Substitutions in a minibinder against an Actinopolymorpha pyridoxamine 5'-phosphate oxidase

An isoleucine on a β-strand, touched by two binder helices at once, was the landmark of this site on the target, pyridoxamine 5'-phosphate oxidase from Actinopolymorpha. The binder was a helical miniprotein of 84 residues. All structures and binding outcomes described here were computed, and none was measured.

Target sequence: MSHNQQAVELSQAECLHLLNETFTGRVVHTHNALPEVEPVAYVMVGTSAVVRTAPGSSLANTLDQTIVAFEVDSVSSDLCDGWTVTGVGSAVLVTDPCRYLAGHSLPPAWKDGDETSAFVRIRLQLVHGRRLTTRPATVPAGADGVETAPAAWLWTELP

Starting binder sequence: MTEEEFIEEIGDHAIKDLAEARRTGDERWIKAAVFLLRMGFSVMDNEQRRMLLRYMREKKPGLYELFLSFVRRHPRLYEYFLGN

Here is the predicted structure of the unmutated complex.
Amino acid sequence: MSHNQQAVELSQAECLHLLNETFTGRVVHTHNALPEVEPVAYVMVGTSAVVRTAPGSSLANTLDQTIVAFEVDSVSSDLCDGWTVTGVGSAVLVTDPCRYLAGHSLPPAWKDGDETSAFVRIRLQLVHGRRLTTRPATVPAGADGVETAPAAWLWTELP
Amino acid sequence: MTEEEFIEEIGDHAIKDLAEARRTGDERWIKAAVFLLRMGFSVMDNEQRRMLLRYMREKKPGLYELFLSFVRRHPRLYEYFLGN
């Protein structure tokens, strides 16, 4: 390949736009001092991601009143194209899901409504996103002034 | 909630984990605090990161030192949180 992969930071508006066009993501949280990752179906309501938990699951209660990360991506298998958005915010139980979700398009995974499901709202109060792109060979890596050690590269070097 | 208030909320949760680590002697709670702070840093700029660490240092300096003691033992974490 004559091109280097690079990441271009997304604006907050671009991040929110991508989140609104996607229906699946991952919740990252700590439970009993251990990290856990849960794949979820969601819908955006304003700047919050709303997640339905499985019936009988303790996940909603585990997440309630905690700080979580929420990650969504669409990345080609060769990692040359796509985007990732990570948000961090507080998670809270939704007390009236039917009213709260009224008028919103729901994820396909939710179409079989379940009265026993609990819903969690994740307020995405801080977000960061990047778009992967192939740089032309004539452009030096890092010349765009982007901070070279953003969170995306640190995911591979956890202590 | 304002941006500053949310950054302080992240700090308060990290402090809670550090307090639990000190209470129990279980280092896993320090690691939980470090993980939470890394999640926050992943979406923050440098000013926000400094604000978070300053908040923790000013609010609970003893627990902040517990965090620093752990981070100093791990060069990659030290550079990540305190490297310029």

That isoleucine, target I67, lay on a largely nonpolar surface with V28, A69, V88 and L126, near a loop bearing N32 and A33. The binder faced the site with F6, E9 and H13 from helix 1 and with W29, A32, F35, L36, M39 and V43 from helix 2. Each variant was made from, and compared with, the current lead, which at first was the starting design.

Predicted binding to the target under I10V was impaired. In helix 1, binder I10 had only grazed target I67 and V88, whereas the smaller valine settled against I67. Elsewhere, binder M1 reached target Q125, but binder V43 lost target T86 and H128, and binder M44 lost target L126. This loosening at the end of helix 2 may have outweighed the gains.

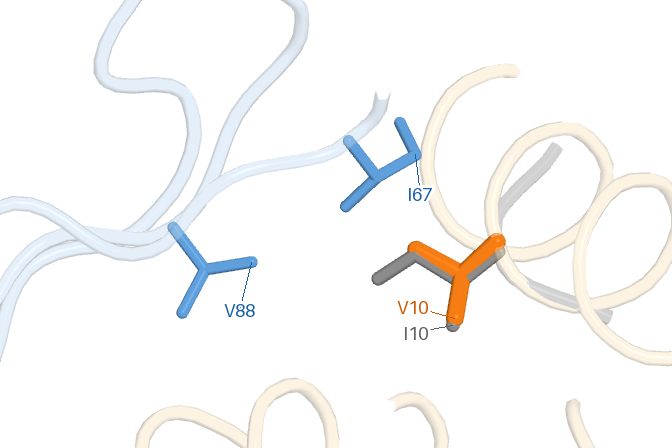
Binder substitution I10V beside target I67 and V88, with the old side chain gray, the new one orange and target residues blue. The close-ups each come from a single predicted structure, whose polar contacts are dashed; the description keeps to bonds found in a majority of the models.

With E9V/L36Y, the complex was expected to form far less readily. Binder E9 and L36 had both rested on target I67, and the variant could not be placed reliably on the target. Valine is short and favors helices less than glutamate does, while tyrosine brings a rigid ring and a hydroxyl that needs a partner. Either could have been responsible.

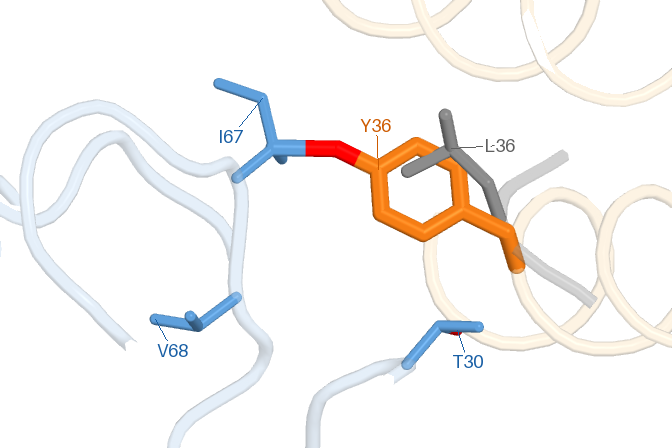
Binder substitution L36Y with target T30, I67 and V68.

The A32Y variant lost a great deal of predicted affinity. The methyl group of binder A32 had met A33 in the target loop, and with tyrosine there no dependable binding arrangement emerged. A large ring probably could not fit where helix and loop approached so closely.

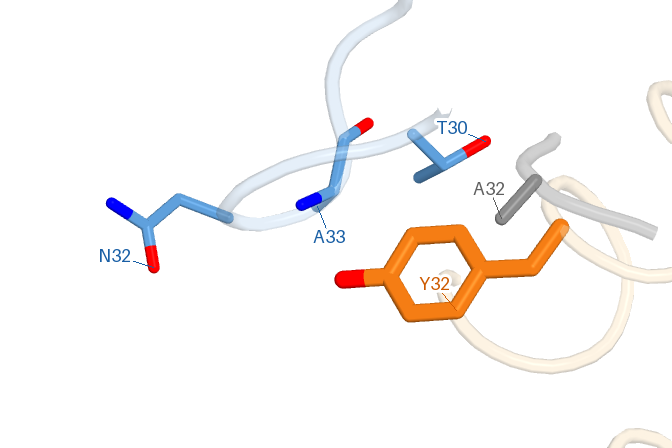
Binder substitution A32Y with target T30, N32 and A33.

Under M39A, modelled binding was impaired. Binder M39 had stretched from helix 2 to target V28 and A69, and the alanine variant's position on the target was uncertain. Cutting the side chain back to a methyl group likely left that nonpolar patch poorly covered.

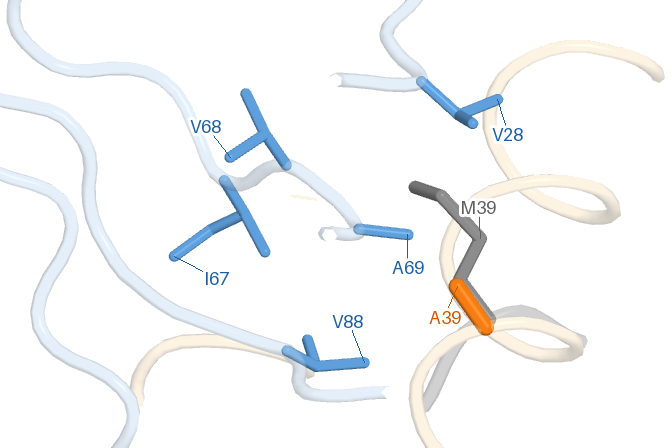
Binder substitution M39A among target V28, I67, A69 and V88.

When the binder underwent F6R, its complex was predicted to form less readily. Binder F6 had lain across target I67, V88, G89, Q125 and L126, while the arginine variant found no convincing placement. Burying a charge means stripping away its water, a cost this mostly nonpolar patch presumably could not repay.

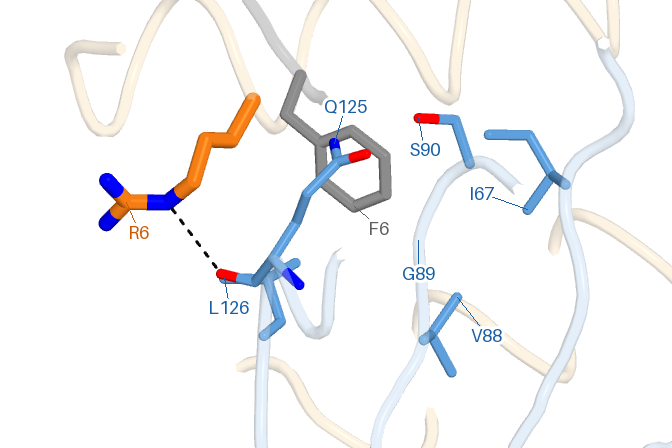
Binder substitution F6R among target I67, V88, G89, Q125 and L126.

The M39F/R49A variant lost predicted affinity. Phenylalanine kept the methionine's contacts with target V28 and A69, and binder A32 gained one with target T30. Binder position 49, in helix 3, had no lasting contact before or after. The contacts did not explain the decline, and the starting design remained the current lead.

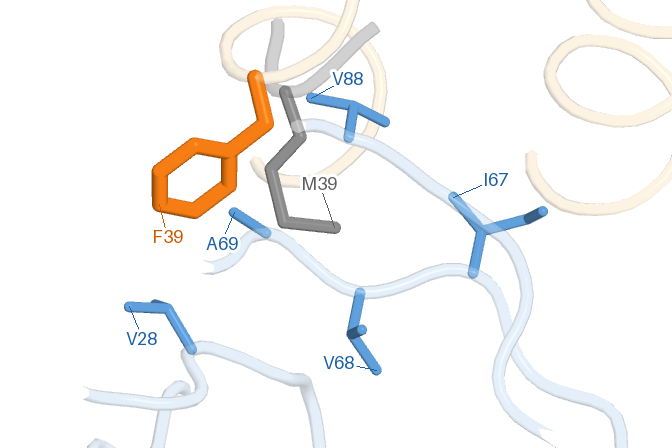
Binder substitution M39F among target V28, I67, A69 and V88.

Computed binding under I10L/R38S was improved, and this variant became the current lead. Binder L10 sat against target I67, which isoleucine had merely brushed. In helix 2, binder R38 had touched target L158, whereas serine made no steady contact. Leucine, branched farther from the backbone, may have fitted better, or removing the long, charged arginine may have helped. Their effects could not be separated.

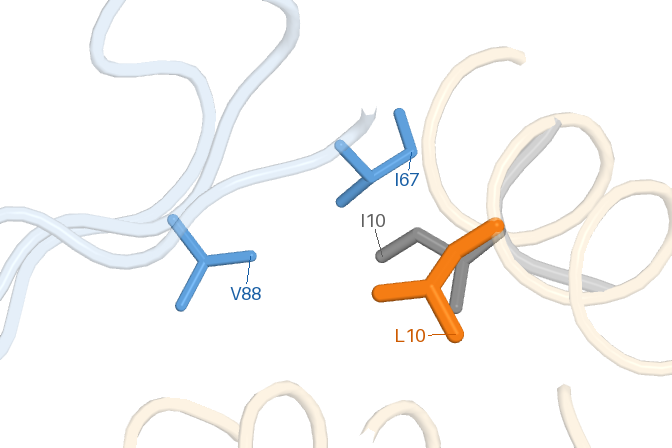
Binder substitution I10L beside target I67 and V88.

With L36Y/V43T, the complex was expected to form much less readily. Binder L36 had contacted target I67, and binder V43 had nestled among target T86, V88, L126 and H128. The variant had no trustworthy bound structure. Threonine resembles valine in shape but would put a hydroxyl into a largely nonpolar contact. Both variants containing L36Y had now fared badly, which cast suspicion on the tyrosine without isolating it.

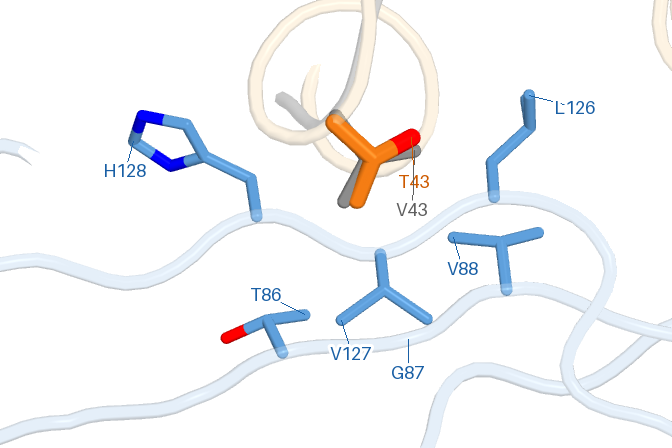
Binder substitution V43T among target T86, V88, L126 and H128.

The A32I/F35Y variant lost modelled affinity. Binder I32 kept target A33 and added T30, but binder Y35 retained only target P35, where phenylalanine had also reached V28 and T30. Binder R28 replaced W29 against target A33, and binder E9 left target I67. The extra bulk at either position may have drawn the ring away from the strand.

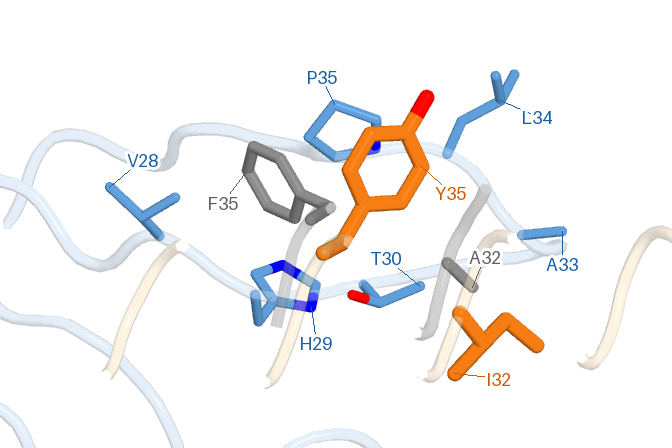
Binder substitutions A32I/F35Y with target V28, T30, A33 and P35.

Under E3Q/L36W, predicted binding was improved, and both substitutions joined the current lead. Where binder L36 had touched only target I67, tryptophan spread over H29, T30, I67, V68 and A69 and formed a hydrogen bond to T30. In helix 1, binder Q3 kept the glutamate's contact with target L126 and added a hydrogen bond to the backbone of Q125.

The binder also shifted: its M1 met target Q125, its L10 left target I67, and its M39 drew back from target V28 and A69. Tryptophan offers a broad face together with an NH donor, and glutamine can donate a hydrogen bond where charged glutamate cannot. Either or both could have supplied the gain.

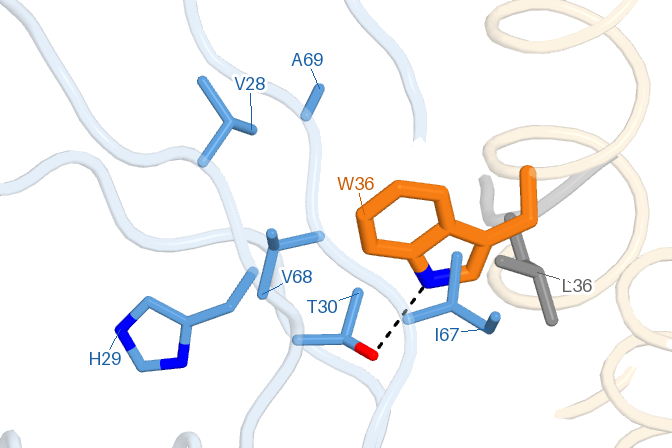
Binder substitution L36W among target H29, T30, I67, V68 and A69.

After I7V/R76K, the complex was predicted to form about as readily, and the current lead was left unchanged. Binder I7 had only skimmed target L126, and valine made no persistent contact. Neither arginine nor lysine at binder position 76, in helix 5, engaged the target steadily. Binder M1 lost target Q125, suggesting that this contact mattered little.

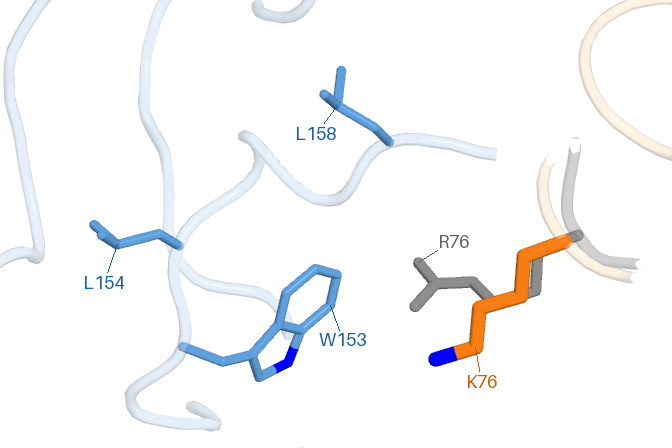
Binder substitution R76K with target W153, L154 and L158.

The M39F variant, this time without a second substitution, lost much of its predicted affinity. In the current lead, binder M39 lay only lightly against target A69, T86 and V88, while phenylalanine made fuller contact with V28, A69 and T86. More contact thus did not mean a better design. Given the earlier alanine and phenylalanine results, the position seemed to need both reach and flexibility.

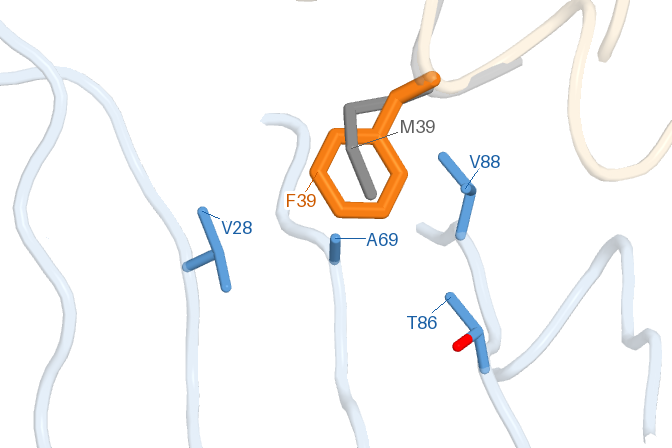
Binder substitution M39F among target V28, A69, T86 and V88.

Modelled binding under S38K was improved, and the lysine was carried forward into the current lead. Binder S38 had by then acquired a hydrogen bond to target W155, yet lysine held no steady contact at all, so the contacts did not account for the gain. Lysine favors helices more than serine does and might have steadied helix 2.

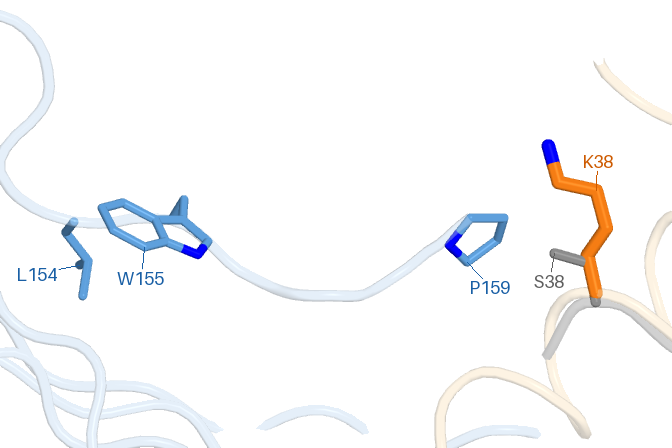
Binder substitution S38K with target L154, W155 and P159.

When the binder underwent F6I, its complex was expected to form far less readily. Isoleucine kept target G89, Q125 and L126 but lost I67 and V88, which the ring had covered. A shorter side chain branched next to the backbone may have been unable to span the patch or adjust to it.

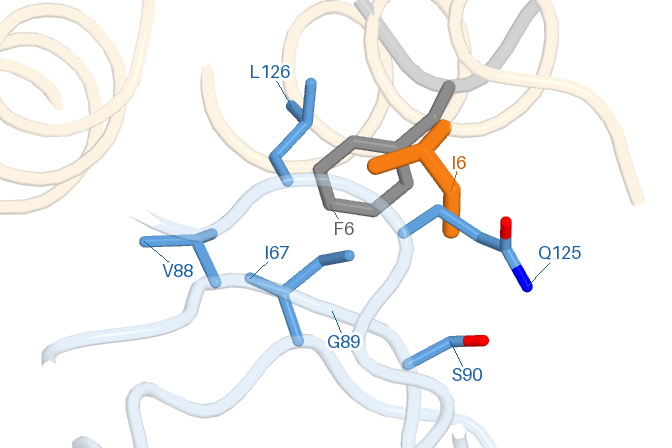
Binder substitution F6I among target I67, V88, G89, Q125 and L126.

The Q3L/A32V variant suffered a large loss of predicted affinity. Binder L3 still touched target L126, but its side chain could not hydrogen-bond to the Q125 backbone. Binder V32 reached target T30 as well as A33, binder W36 gained target V28, and binder W29 lost target N32. The missing hydrogen bond and crowding at the loop were both plausible causes.

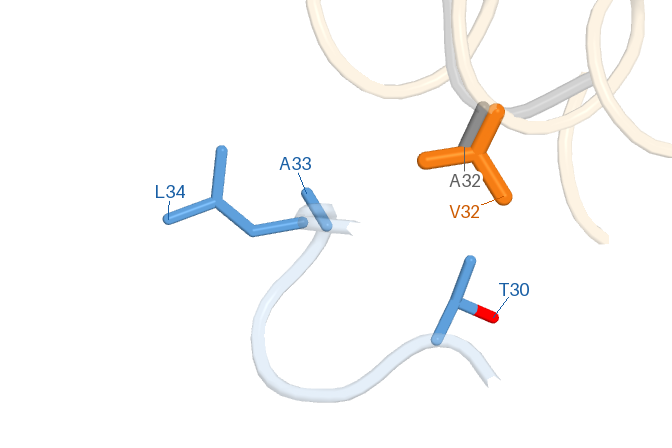
Binder substitution A32V with target T30, A33 and L34.

Under R28F, computed binding was severely impaired. Binder R28, in helix 2, had made only glancing contact with target N32 and A33, yet the variant could not be positioned with confidence. Such light contacts did not explain so large an effect, although a flexible, charged residue may suit the rim of the interface better than a nonpolar ring.

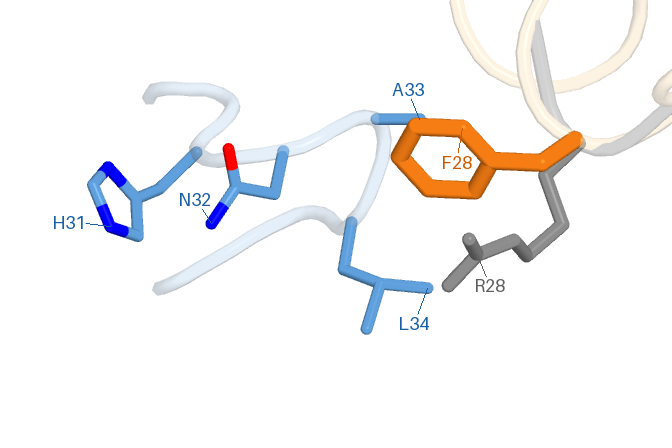
Binder substitution R28F, laid onto the earlier design's pose, with target H31, N32, A33 and L34.

With F6M, the complex was predicted to form about as readily, and the current lead kept F6. Methionine retained target G89, Q125 and L126 and lost I67 and V88, just as isoleucine had, so that loss alone could not explain the F6I result. Here, however, binder M1, I7 and L10 gained contacts with target R123, L126 and V88, respectively. The flexible methionine may have let helix 1 settle in and compensate.

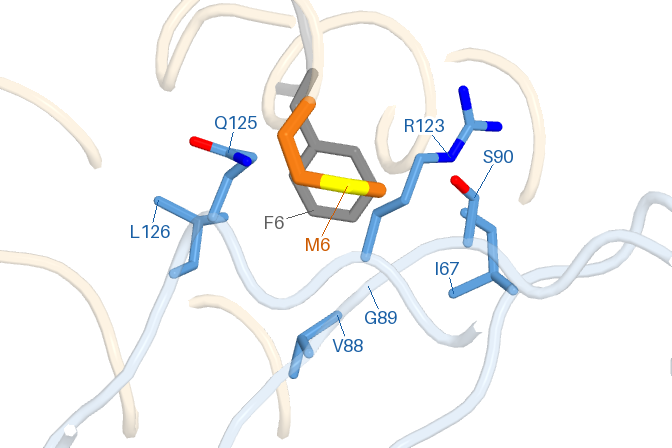
Binder substitution F6M among target I67, V88, G89, R123, Q125 and L126.

The F6L/F35V variant lost a great deal of modelled affinity. Binder L6 kept all of the ring's target partners, but binder V35 held only target P35, losing V28 and T30. Binder W36 lost target H29 and its hydrogen bond to T30, and binder H13 left target I67, although the backbone of binder M1 gained a hydrogen bond to target Q125. The pattern pointed toward F35V, but neither substitution was tested alone.

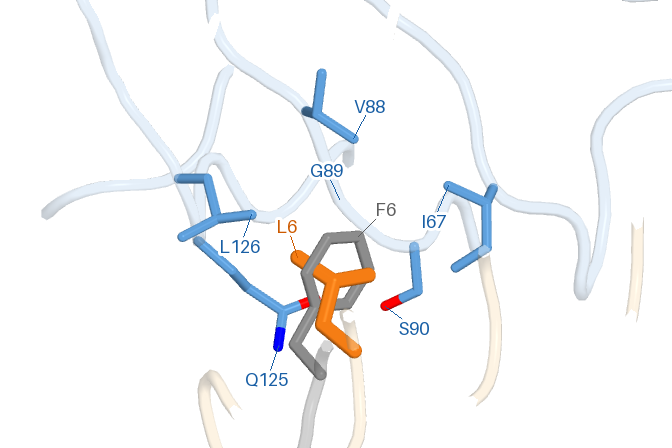
Binder substitution F6L among target I67, V88, G89, Q125 and L126.

The best design overall carried E3Q/I10L/L36W/R38K, with position 38 having passed through serine. It was predicted to bind far better than the starting design, and its interface was modelled with confidence.

Final binder sequence: MTQEEFIEELGDHAIKDLAEARRTGDERWIKAAVFWLKMGFSVMDNEQRRMLLRYMREKKPGLYELFLSFVRRHPRLYEYFLGN

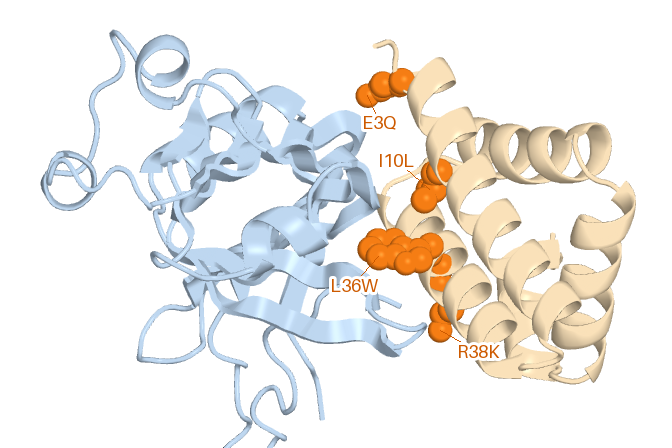
The whole final complex, with the target pale blue, the binder pale orange and side chains that differ from the start as orange spheres.

For this target, the predictions favored broad nonpolar coverage of the strands, supported by hydrogen bonds. On helix 1, that meant phenylalanine at binder position 6, over target I67, V88 and L126, with methionine a comparable alternative and arginine and isoleucine disfavored. Binder Q3 and W36, favored as a pair, supplied hydrogen bonds to target Q125 and T30, with the tryptophan also covering I67 through A69. Along helix 2, the preferred binder residues were a small alanine at 32 against the target loop, phenylalanine at 35, a flexible methionine at 39 and a nonpolar valine at 43, though the evidence for 35 and 43 came only from paired substitutions.

At the margins, the predictions preferred lysine to serine at binder position 38 and arginine to phenylalanine at 28. They argued against valine at 10, added bulk at 32, alanine or phenylalanine at 39 and, less certainly, tyrosine at 36. Above all, they favored side chains whose shape and flexibility suited the local surface, since added contact alone did not reliably help.